Q: The target is the bacterial phosphocarrier protein HPr: MISKQIIVENKTGIHARPAAVFVKTAASFKSNITVSKDGRTGNAKSMINILSLGLTKGSSITISAEGEDEKAAVDALIKLVESKFGEE

The starting binder is a nanobody: EVQLVESGGGLVQPGGSLTLSCAASGFTGDAIRMAWYRQAPGKKRELVAGIYFLGYIAYADSVKGRFTISRDNAKNSVYLQMNSLRAEDTAVYYCAARDIADDGSGAYEYWGQGTLVTVSS

Here is the predicted structure of the unmutated complex.
């Protein structure tokens, strides 16, 4: 299991198109992946779970993965959030 | 029907090179991940290299620097260039593809039949 913390800094947060890209990226990995905010946890591969977390700009989240590709999964998702999903 | 067909396996001397190919057919779009796995006799199948969504690439530590995975979307194919081969690389190599249901309800793994790579004098 590996976890990393990151701040959501893109304008719209992880909502609508950023959420779809995030979820599809997570789904490409075989590992179980979760996102946590304020003690609430959601499945990173579930659009409904991700949208329910309210991952707005400024949110501090933890991305966790467990499985054969857990390091790659966390690294890819961290890079995606760092890129601000192509937003400002 | 989804099909994955591997080719390029064979006998090679230590220090040699091989290129494995995997031709994919039957997908309605692009697979969200293409990967190579291998299984040596008596061992668990292990991930060797993968190309993930948006082109993220990962390698197993044991092959990093020696193997290169690449994908040709026009030919719907994925390749594994294997250099500096060692006896411990001897295994059946499998191509795998991951696809997601249109409704997002789950992901499917598809597997090829495998191609044997033997590294021996």
């Amino acid at each position: 299991m590996i976890s990393k913390q990151i701040i959501v800094e893109n304008k719209t947060g992880i909502h609508a198109r950023p959420a779809a890209v995030f979820v599809k990226t997570a789904a490409s990995f075989k590992s179980n992946i979760t996102v946590s905010k304020d003690g609430r946890t959601g499945n990173a591969k579930s659009m409904i779970n991700i949208l329910s977390l309210g991952l707005t700009k400024g949110s501090s989240i933890t991305i966790s993965a467990e499985g054969e590709d857990e390091k790659a999964a966390v690294d890819a998702l961290i890079k995606l959030v760092e890129s601000k999903f192509g937003e400002e | 029907e989804v099909q994955l067909v591997e080719s390029g396996g064979g006998l090679v001397q230590p220090g040699g090179s091989l290129t494995l190919s995997c031709a994919a057919s039957g997908f309605t779009g692009d697979a969200i991940r293409m990967a190579w796995y291998r299984q040596a006799p008596g061992k668990k199948r292990e991930l060797v290299a993968g190309i993930y969504f948006l082109g993220y690439i990962a390698y197993a530590d044991s092959v990093k620097g020696r193997f290169t995975i690449s994908r040709d979307n026009a030919k719907n194919s994925v390749y594994l260039q294997m250099n500096s081969l060692r006896a411990e690389d001897t295994a059946v190599y499998y191509c795998a593809a991951r696809d997601i249901a249109d409704d997002g309800s789950g992901a499917y793994e598809y597997w090829g039949q495998g191609t044997l790579v033997t590294v021996s004098s």

How does it sit?

A: Every structure and outcome here is computed rather than measured, and numbering is sequential along each chain. The binder's Ile32 and Arg33 in CDR1, Tyr52 and Phe53 in CDR2, and Arg98 in CDR3 surround Ser28 on a target helix. Its Tyr56 touches target Ala76, while Tyr37 and Tyr52 hydrogen-bond to target Glu68 and Asp69, respectively.

Q: What is the impact of Y52V on binding strength?

A: Predicted strength drops sharply. Tyr52 lies against target Ser28, Phe29 and Asp69, and with valine no reliable pose emerges. Valine probably cannot fill the ring's place.

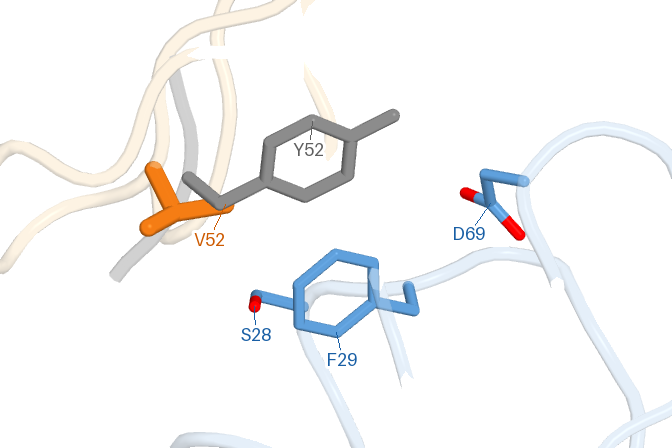
Y52V, laid onto the earlier pose near target Ser28, Phe29 and Asp69, with the old side chain gray, the new orange and target residues blue. Each close-up shows one of several predicted models, with close polar atoms joined by dashes; a bond that most other predictions lack is treated as absent in the text.

Q: G104L would impair recognition of the target. True?

A: Not true; predicted recognition improves. Gly104 in CDR3 has no stable contact, whereas leucine reaches target Val23, plausibly burying nonpolar surface. The binder's Arg33 also gains a salt bridge to target Glu68. This mutant becomes the parent sequence.

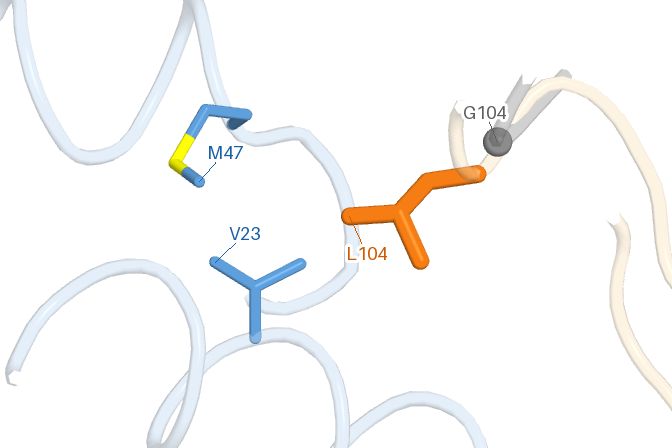
G104L with target Val23 and Met47.

Q: Is binding lost with Y52V in this new background?

A: Yes, predicted binding declines steeply. Without the ring against target Ser28, Phe29 and Asp69, the pose is again uncertain, despite the binder's Leu104.

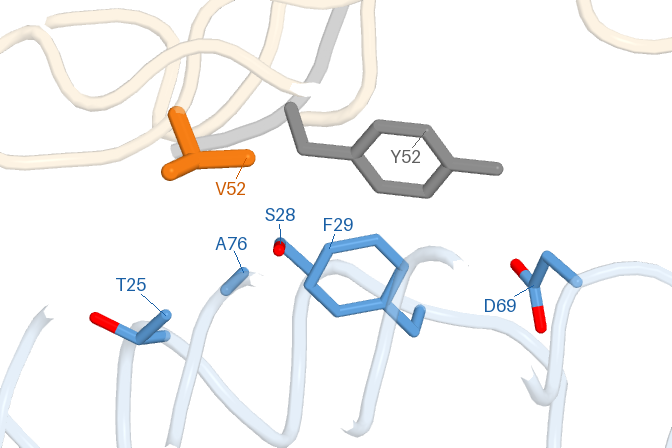
Y52V with target Ser28, Phe29 and Asp69.

Q: Is the binder improved by D103S?

A: It appears not; modelled binding worsens. Neither side chain at this CDR3 position touches the target consistently, so the contacts leave the decline unexplained.

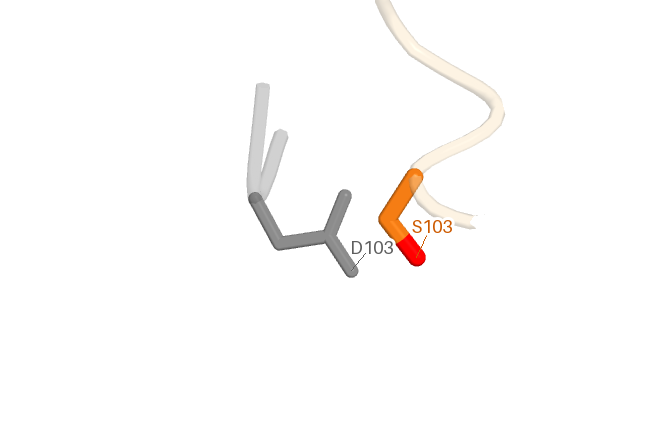
D103S, with the old binder laid onto the new pose and no target residue close enough to draw.

Q: F53Q and the parent sequence bind about equally. True or false?

A: False; the mutant is predicted to bind worse. Glutamine keeps the packing on target Lys24 and Thr25 and the backbone hydrogen bond to Ser28, but may cover their nonpolar parts less well than a ring.

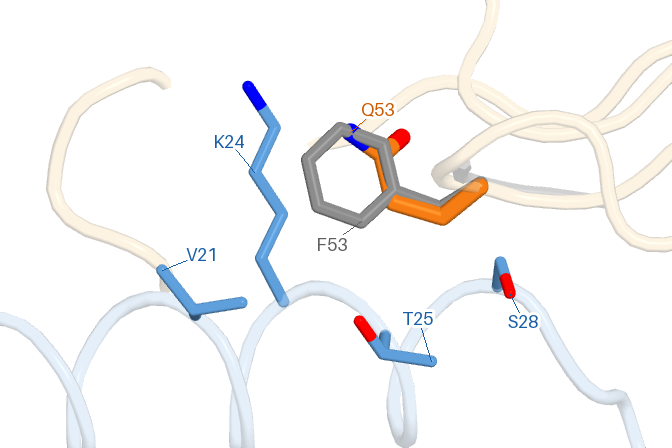
F53Q with target Val21, Lys24, Thr25 and Ser28.

Q: What happens to binding with Y52L?

A: It is expected to fall greatly. Tyrosine's fit against target Ser28, Phe29 and Asp69 gives way to an unresolved pose, suggesting that hydrophobicity cannot replace a flat ring.

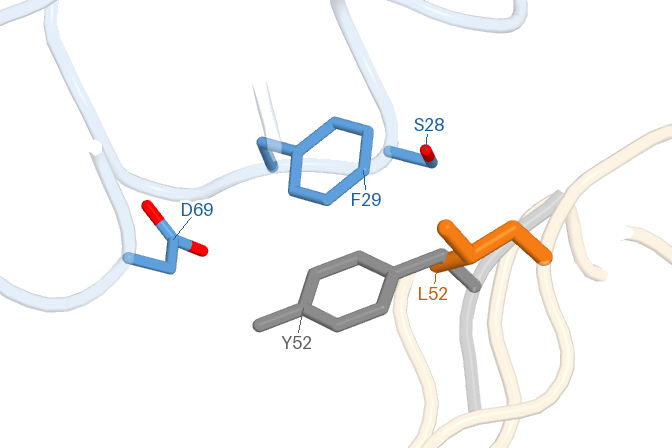
Y52L with target Ser28, Phe29 and Asp69.

Q: How does I100R affect binding strength?

A: Computed strength decreases sharply. Ile100 in CDR3 rests on target Lys24 and Ala27. Arginine holds neither, perhaps repelled by the lysine, and the binder's Leu104 leaves target Val23.

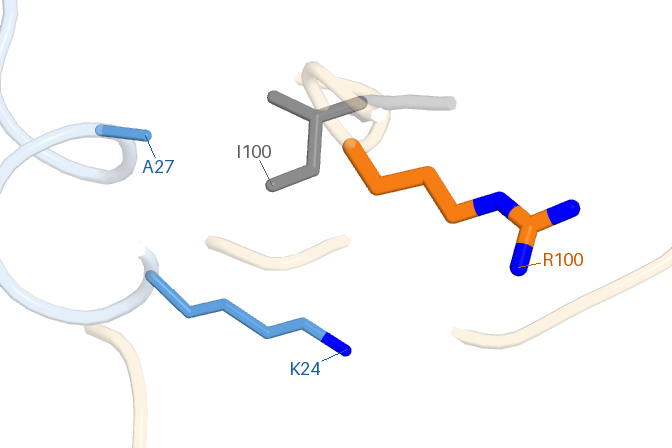
I100R with target Lys24 and Ala27.

Q: Would I32H+Y52V+F53Q impair recognition?

A: Yes, severely, in the prediction. The original residues cover target Lys24, Thr25, Ser28, Phe29 and Asp69, and the mutant cannot be placed reliably. Y52V does that alone, so histidine's effect is unknown.

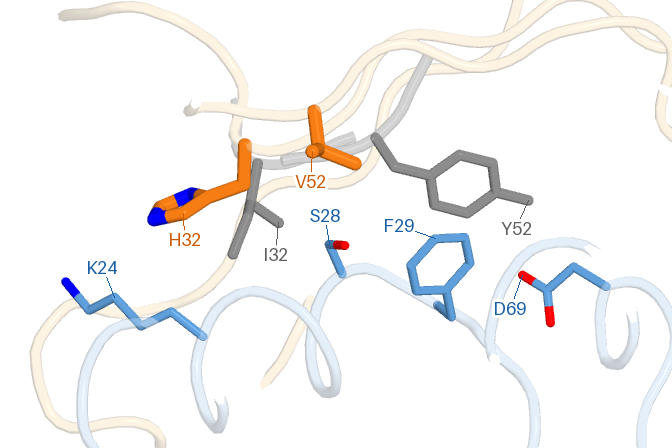
Y52V and I32H with target Lys24, Ser28, Phe29 and Asp69.

Q: Is binding lost with F53Q+Y56Q+I100V?

A: Yes, predicted binding falls a long way. The binder's Gln53 loses its hold, Gln56 keeps target Ala76 but drops Thr25 and Lys79, and Val100 keeps target Ala27 but drops Lys24. Any of these swaps may contribute.

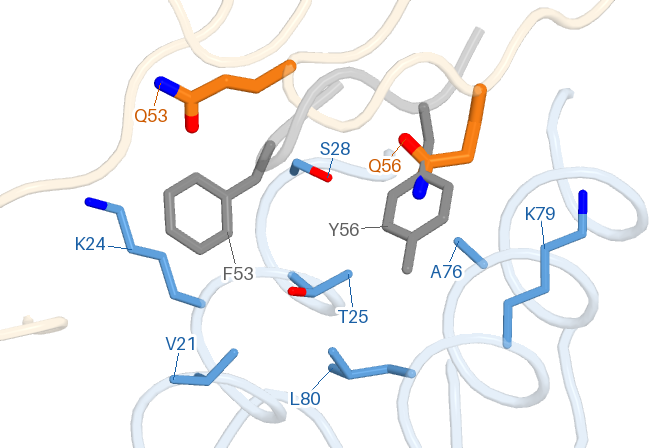
Y56Q and F53Q with target Lys24, Thr25, Ala76 and Lys79.

Q: Does A58I improve the binder?

A: Apparently not; computed binding is much worse. Ala58 in CDR2 only grazes target Ala72. Isoleucine packs there, but the binder's Tyr37 and Tyr52 lose packing on target Glu68 and Asp69, as though the bulk displaces its neighbours.

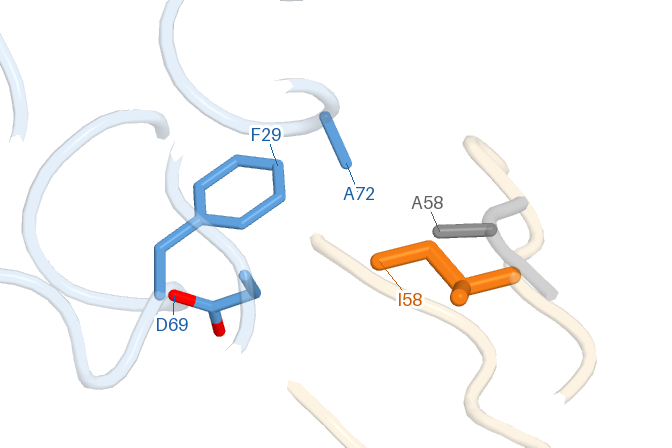
A58I with target Phe29, Asp69 and Ala72.

Q: R33I binds about as well as the parent sequence. True or false?

A: False; it is predicted to bind better. Arg33 pairs with target Glu68 but sits beside the target's positive Lys30. Isoleucine instead packs against target Ser28, while framework Arg45 takes over both the salt bridge and the proximity to Lys30, and framework Leu47 meets target Asp69. This apparently outweighs the hydrogen bonds lost by the binder's Tyr37 and Tyr52. The swap is carried forward.

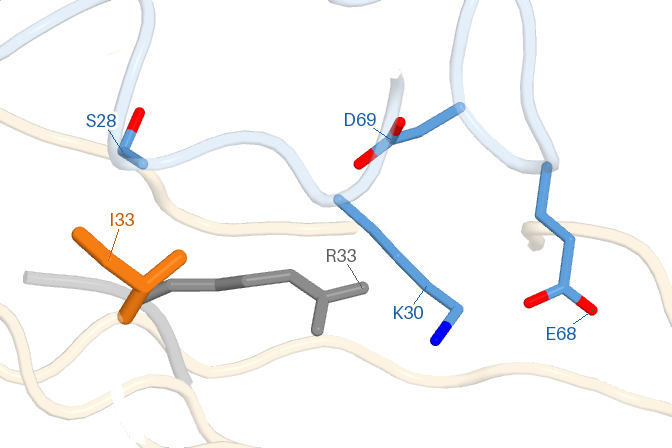
R33I with target Ser28, Lys30, Glu68 and Asp69.

Q: What happens to binding with Y52F?

A: It is expected to stay put. Both rings lie on target Ser28 and Phe29, and the hydroxyl, no longer bonded to target Asp69, seems dispensable. The parent sequence keeps tyrosine.

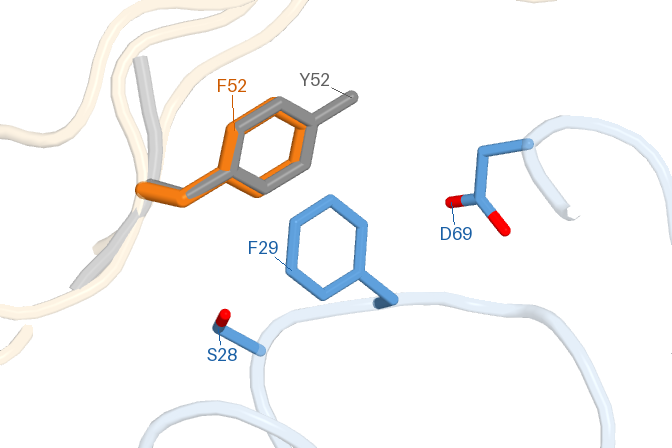
Y52F with target Ser28, Phe29 and Asp69.

Q: What is the impact of Y52R+I100W+L104E?

A: Predicted binding strength plunges, with no dependable pose. Charge and bulk replace side chains resting on target Val23, Ala27, Ser28 and Phe29, and their effects cannot be separated.

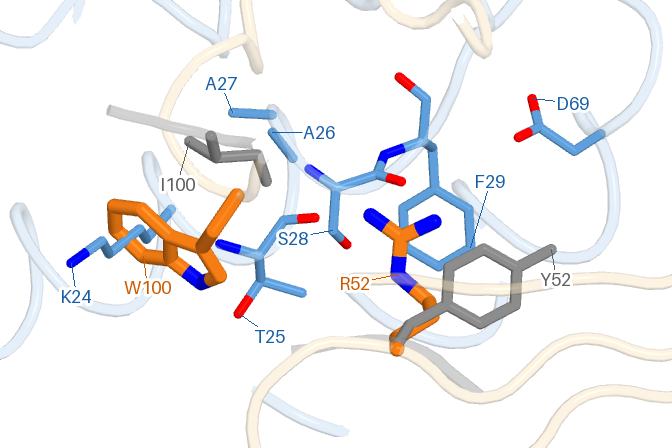
I100W and Y52R, laid onto the earlier pose near target Ala27, Ser28 and Phe29.

Q: Y52F+R98I+A101V would impair recognition. True?

A: True, modelled recognition suffers greatly. Ile98 still touches target Ser28 and Phe29 but lacks arginine's hydrogen bond to the target's Ala27 backbone. That is the likeliest cause, though unproven, since Y52F alone is neutral and binder position 101 makes no lasting contact.

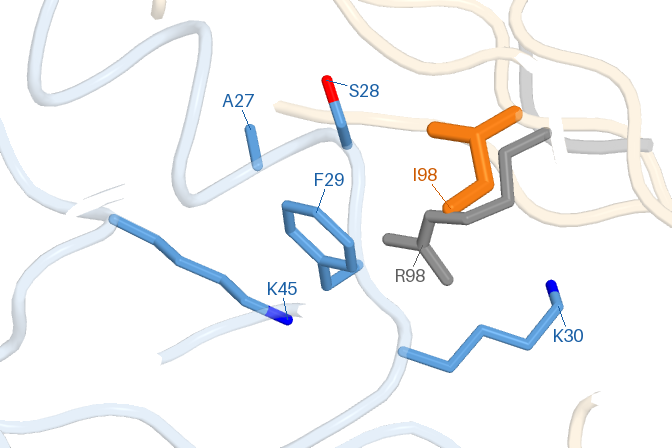
R98I with target Ala27, Ser28, Phe29, Lys30 and Lys45.

Q: Is binding lost with Y56Q alone?

A: Yes, predicted binding declines sharply. Tyr56 spans target Phe29, Ala76 and Lys79, while glutamine retains only Ala76. This patch seems to need a broad ring.

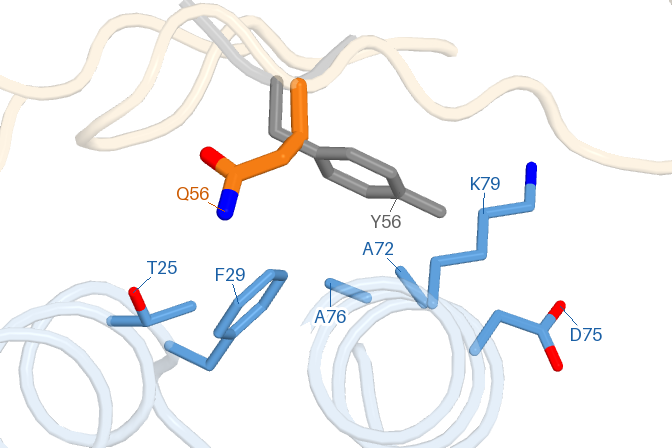
Y56Q with target Phe29, Ala76 and Lys79.

Q: Is the binder improved by I33S+Y52F+A107I?

A: It appears so in the prediction. Ser33 keeps the packing on target Ser28 and adds a hydrogen bond to its backbone, while Phe52 preserves the ring contacts. In CDR3, Ile107 reaches target Ala27 and Lys45, which alanine does not, although the binder's Ile100 and Leu104 lose packing on target Ala27 and Val23. No swap can be credited alone, and all three join the parent sequence.

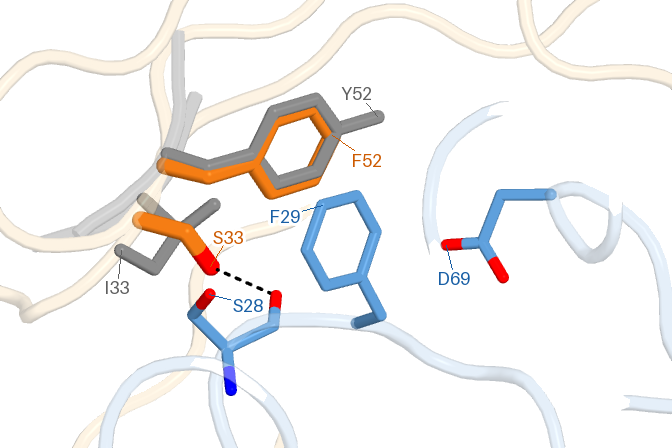
Y52F and I33S with target Ser28, Phe29 and Asp69.

Q: F53V+Y56F+L104Q and the parent sequence bind about equally. True or false?

A: False; computed binding is far weaker. Val53 loses target Val21 and the hydrogen bond to Ser28, and Gln104 gives up leucine's contacts with target Lys24 and Met47. Phe56 keeps tyrosine's partners, so the other swaps look more responsible.

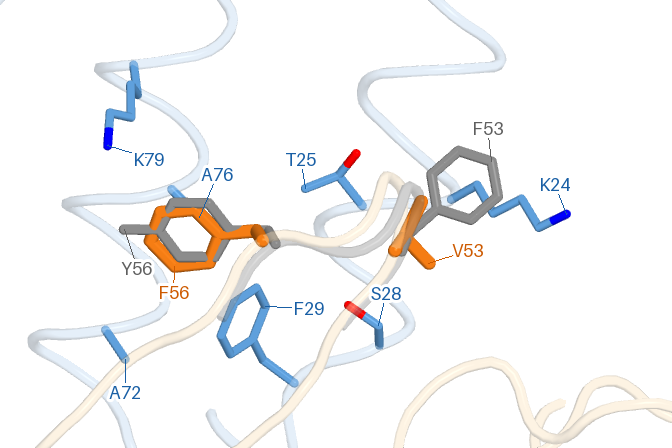
Y56F and F53V with target Lys24, Thr25, Phe29, Ala76 and Lys79.

Q: What happens with F52Y+F53G+I100V?

A: Binding is expected to drop steeply. Gly53 keeps the backbone hydrogen bond to target Ser28 but has no side chain to cover target Val21, Lys24 and Thr25. That probably dominates, as contacts at binder positions 52 and 100 are unchanged, though framework contacts with target Glu68 and Asp69 also thin out.

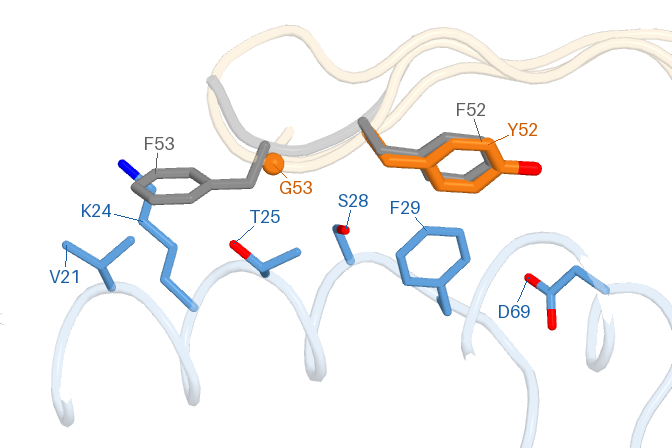
F53G and F52Y with target Val21, Lys24, Thr25, Ser28 and Phe29.

Q: How does I32W affect binding strength?

A: Predicted strength decreases. Ile32 rests on target Ser28, while tryptophan, perhaps too large, finds no stable partner. CDR3 gains some contacts, but its Ile107 loses target Lys45.

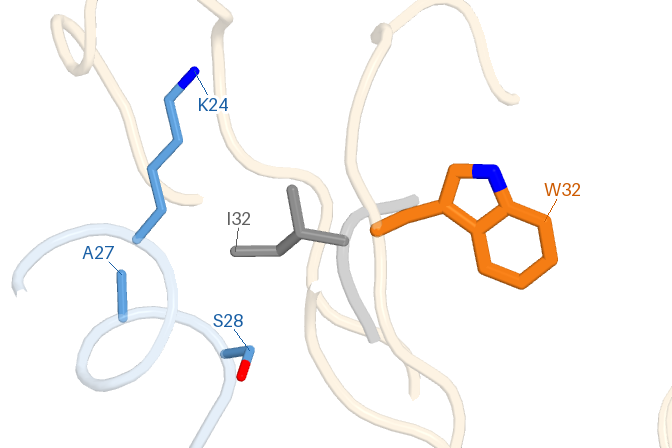
I32W with target Lys24, Ala27 and Ser28.

Q: Which design is best overall?

A: The R33S+Y52F+G104L+A107I mutant, which has a confidently modelled interface and is predicted to bind far better than the start: EVQLVESGGGLVQPGGSLTLSCAASGFTGDAISMAWYRQAPGKKRELVAGIFFLGYIAYADSVKGRFTISRDNAKNSVYLQMNSLRAEDTAVYYCAARDIADDLSGIYEYWGQGTLVTVSS

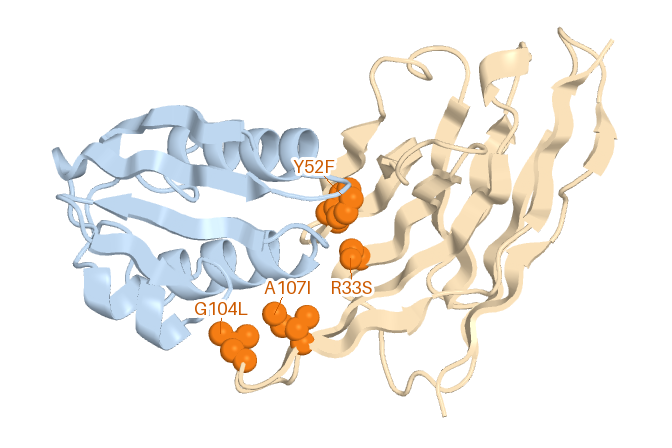
The final complex, with the target pale blue, the binder pale orange and side chains that differ from the start as orange spheres.

Q: What does this target want from a binder?

A: The predictions favor aromatic rings in CDR2: Phe or Tyr at 52 against target Ser28 and Phe29, Phe53 over target Val21, Lys24 and Thr25, and Tyr56 across target Phe29, Ala76 and Lys79. They also favor designs with Ser33 and Arg98 hydrogen-bonding to the target's backbone, hydrophobic Leu104 and Ile107 extending CDR3's reach, and framework Tyr37, Arg45 and Leu47 meeting target Glu68 and Asp69.

In the binder, they disfavor replacing those rings with aliphatic or polar side chains, adding bulk at 32 or 58, placing arginine at 100 and, for unclear reasons, swapping Asp103 for serine.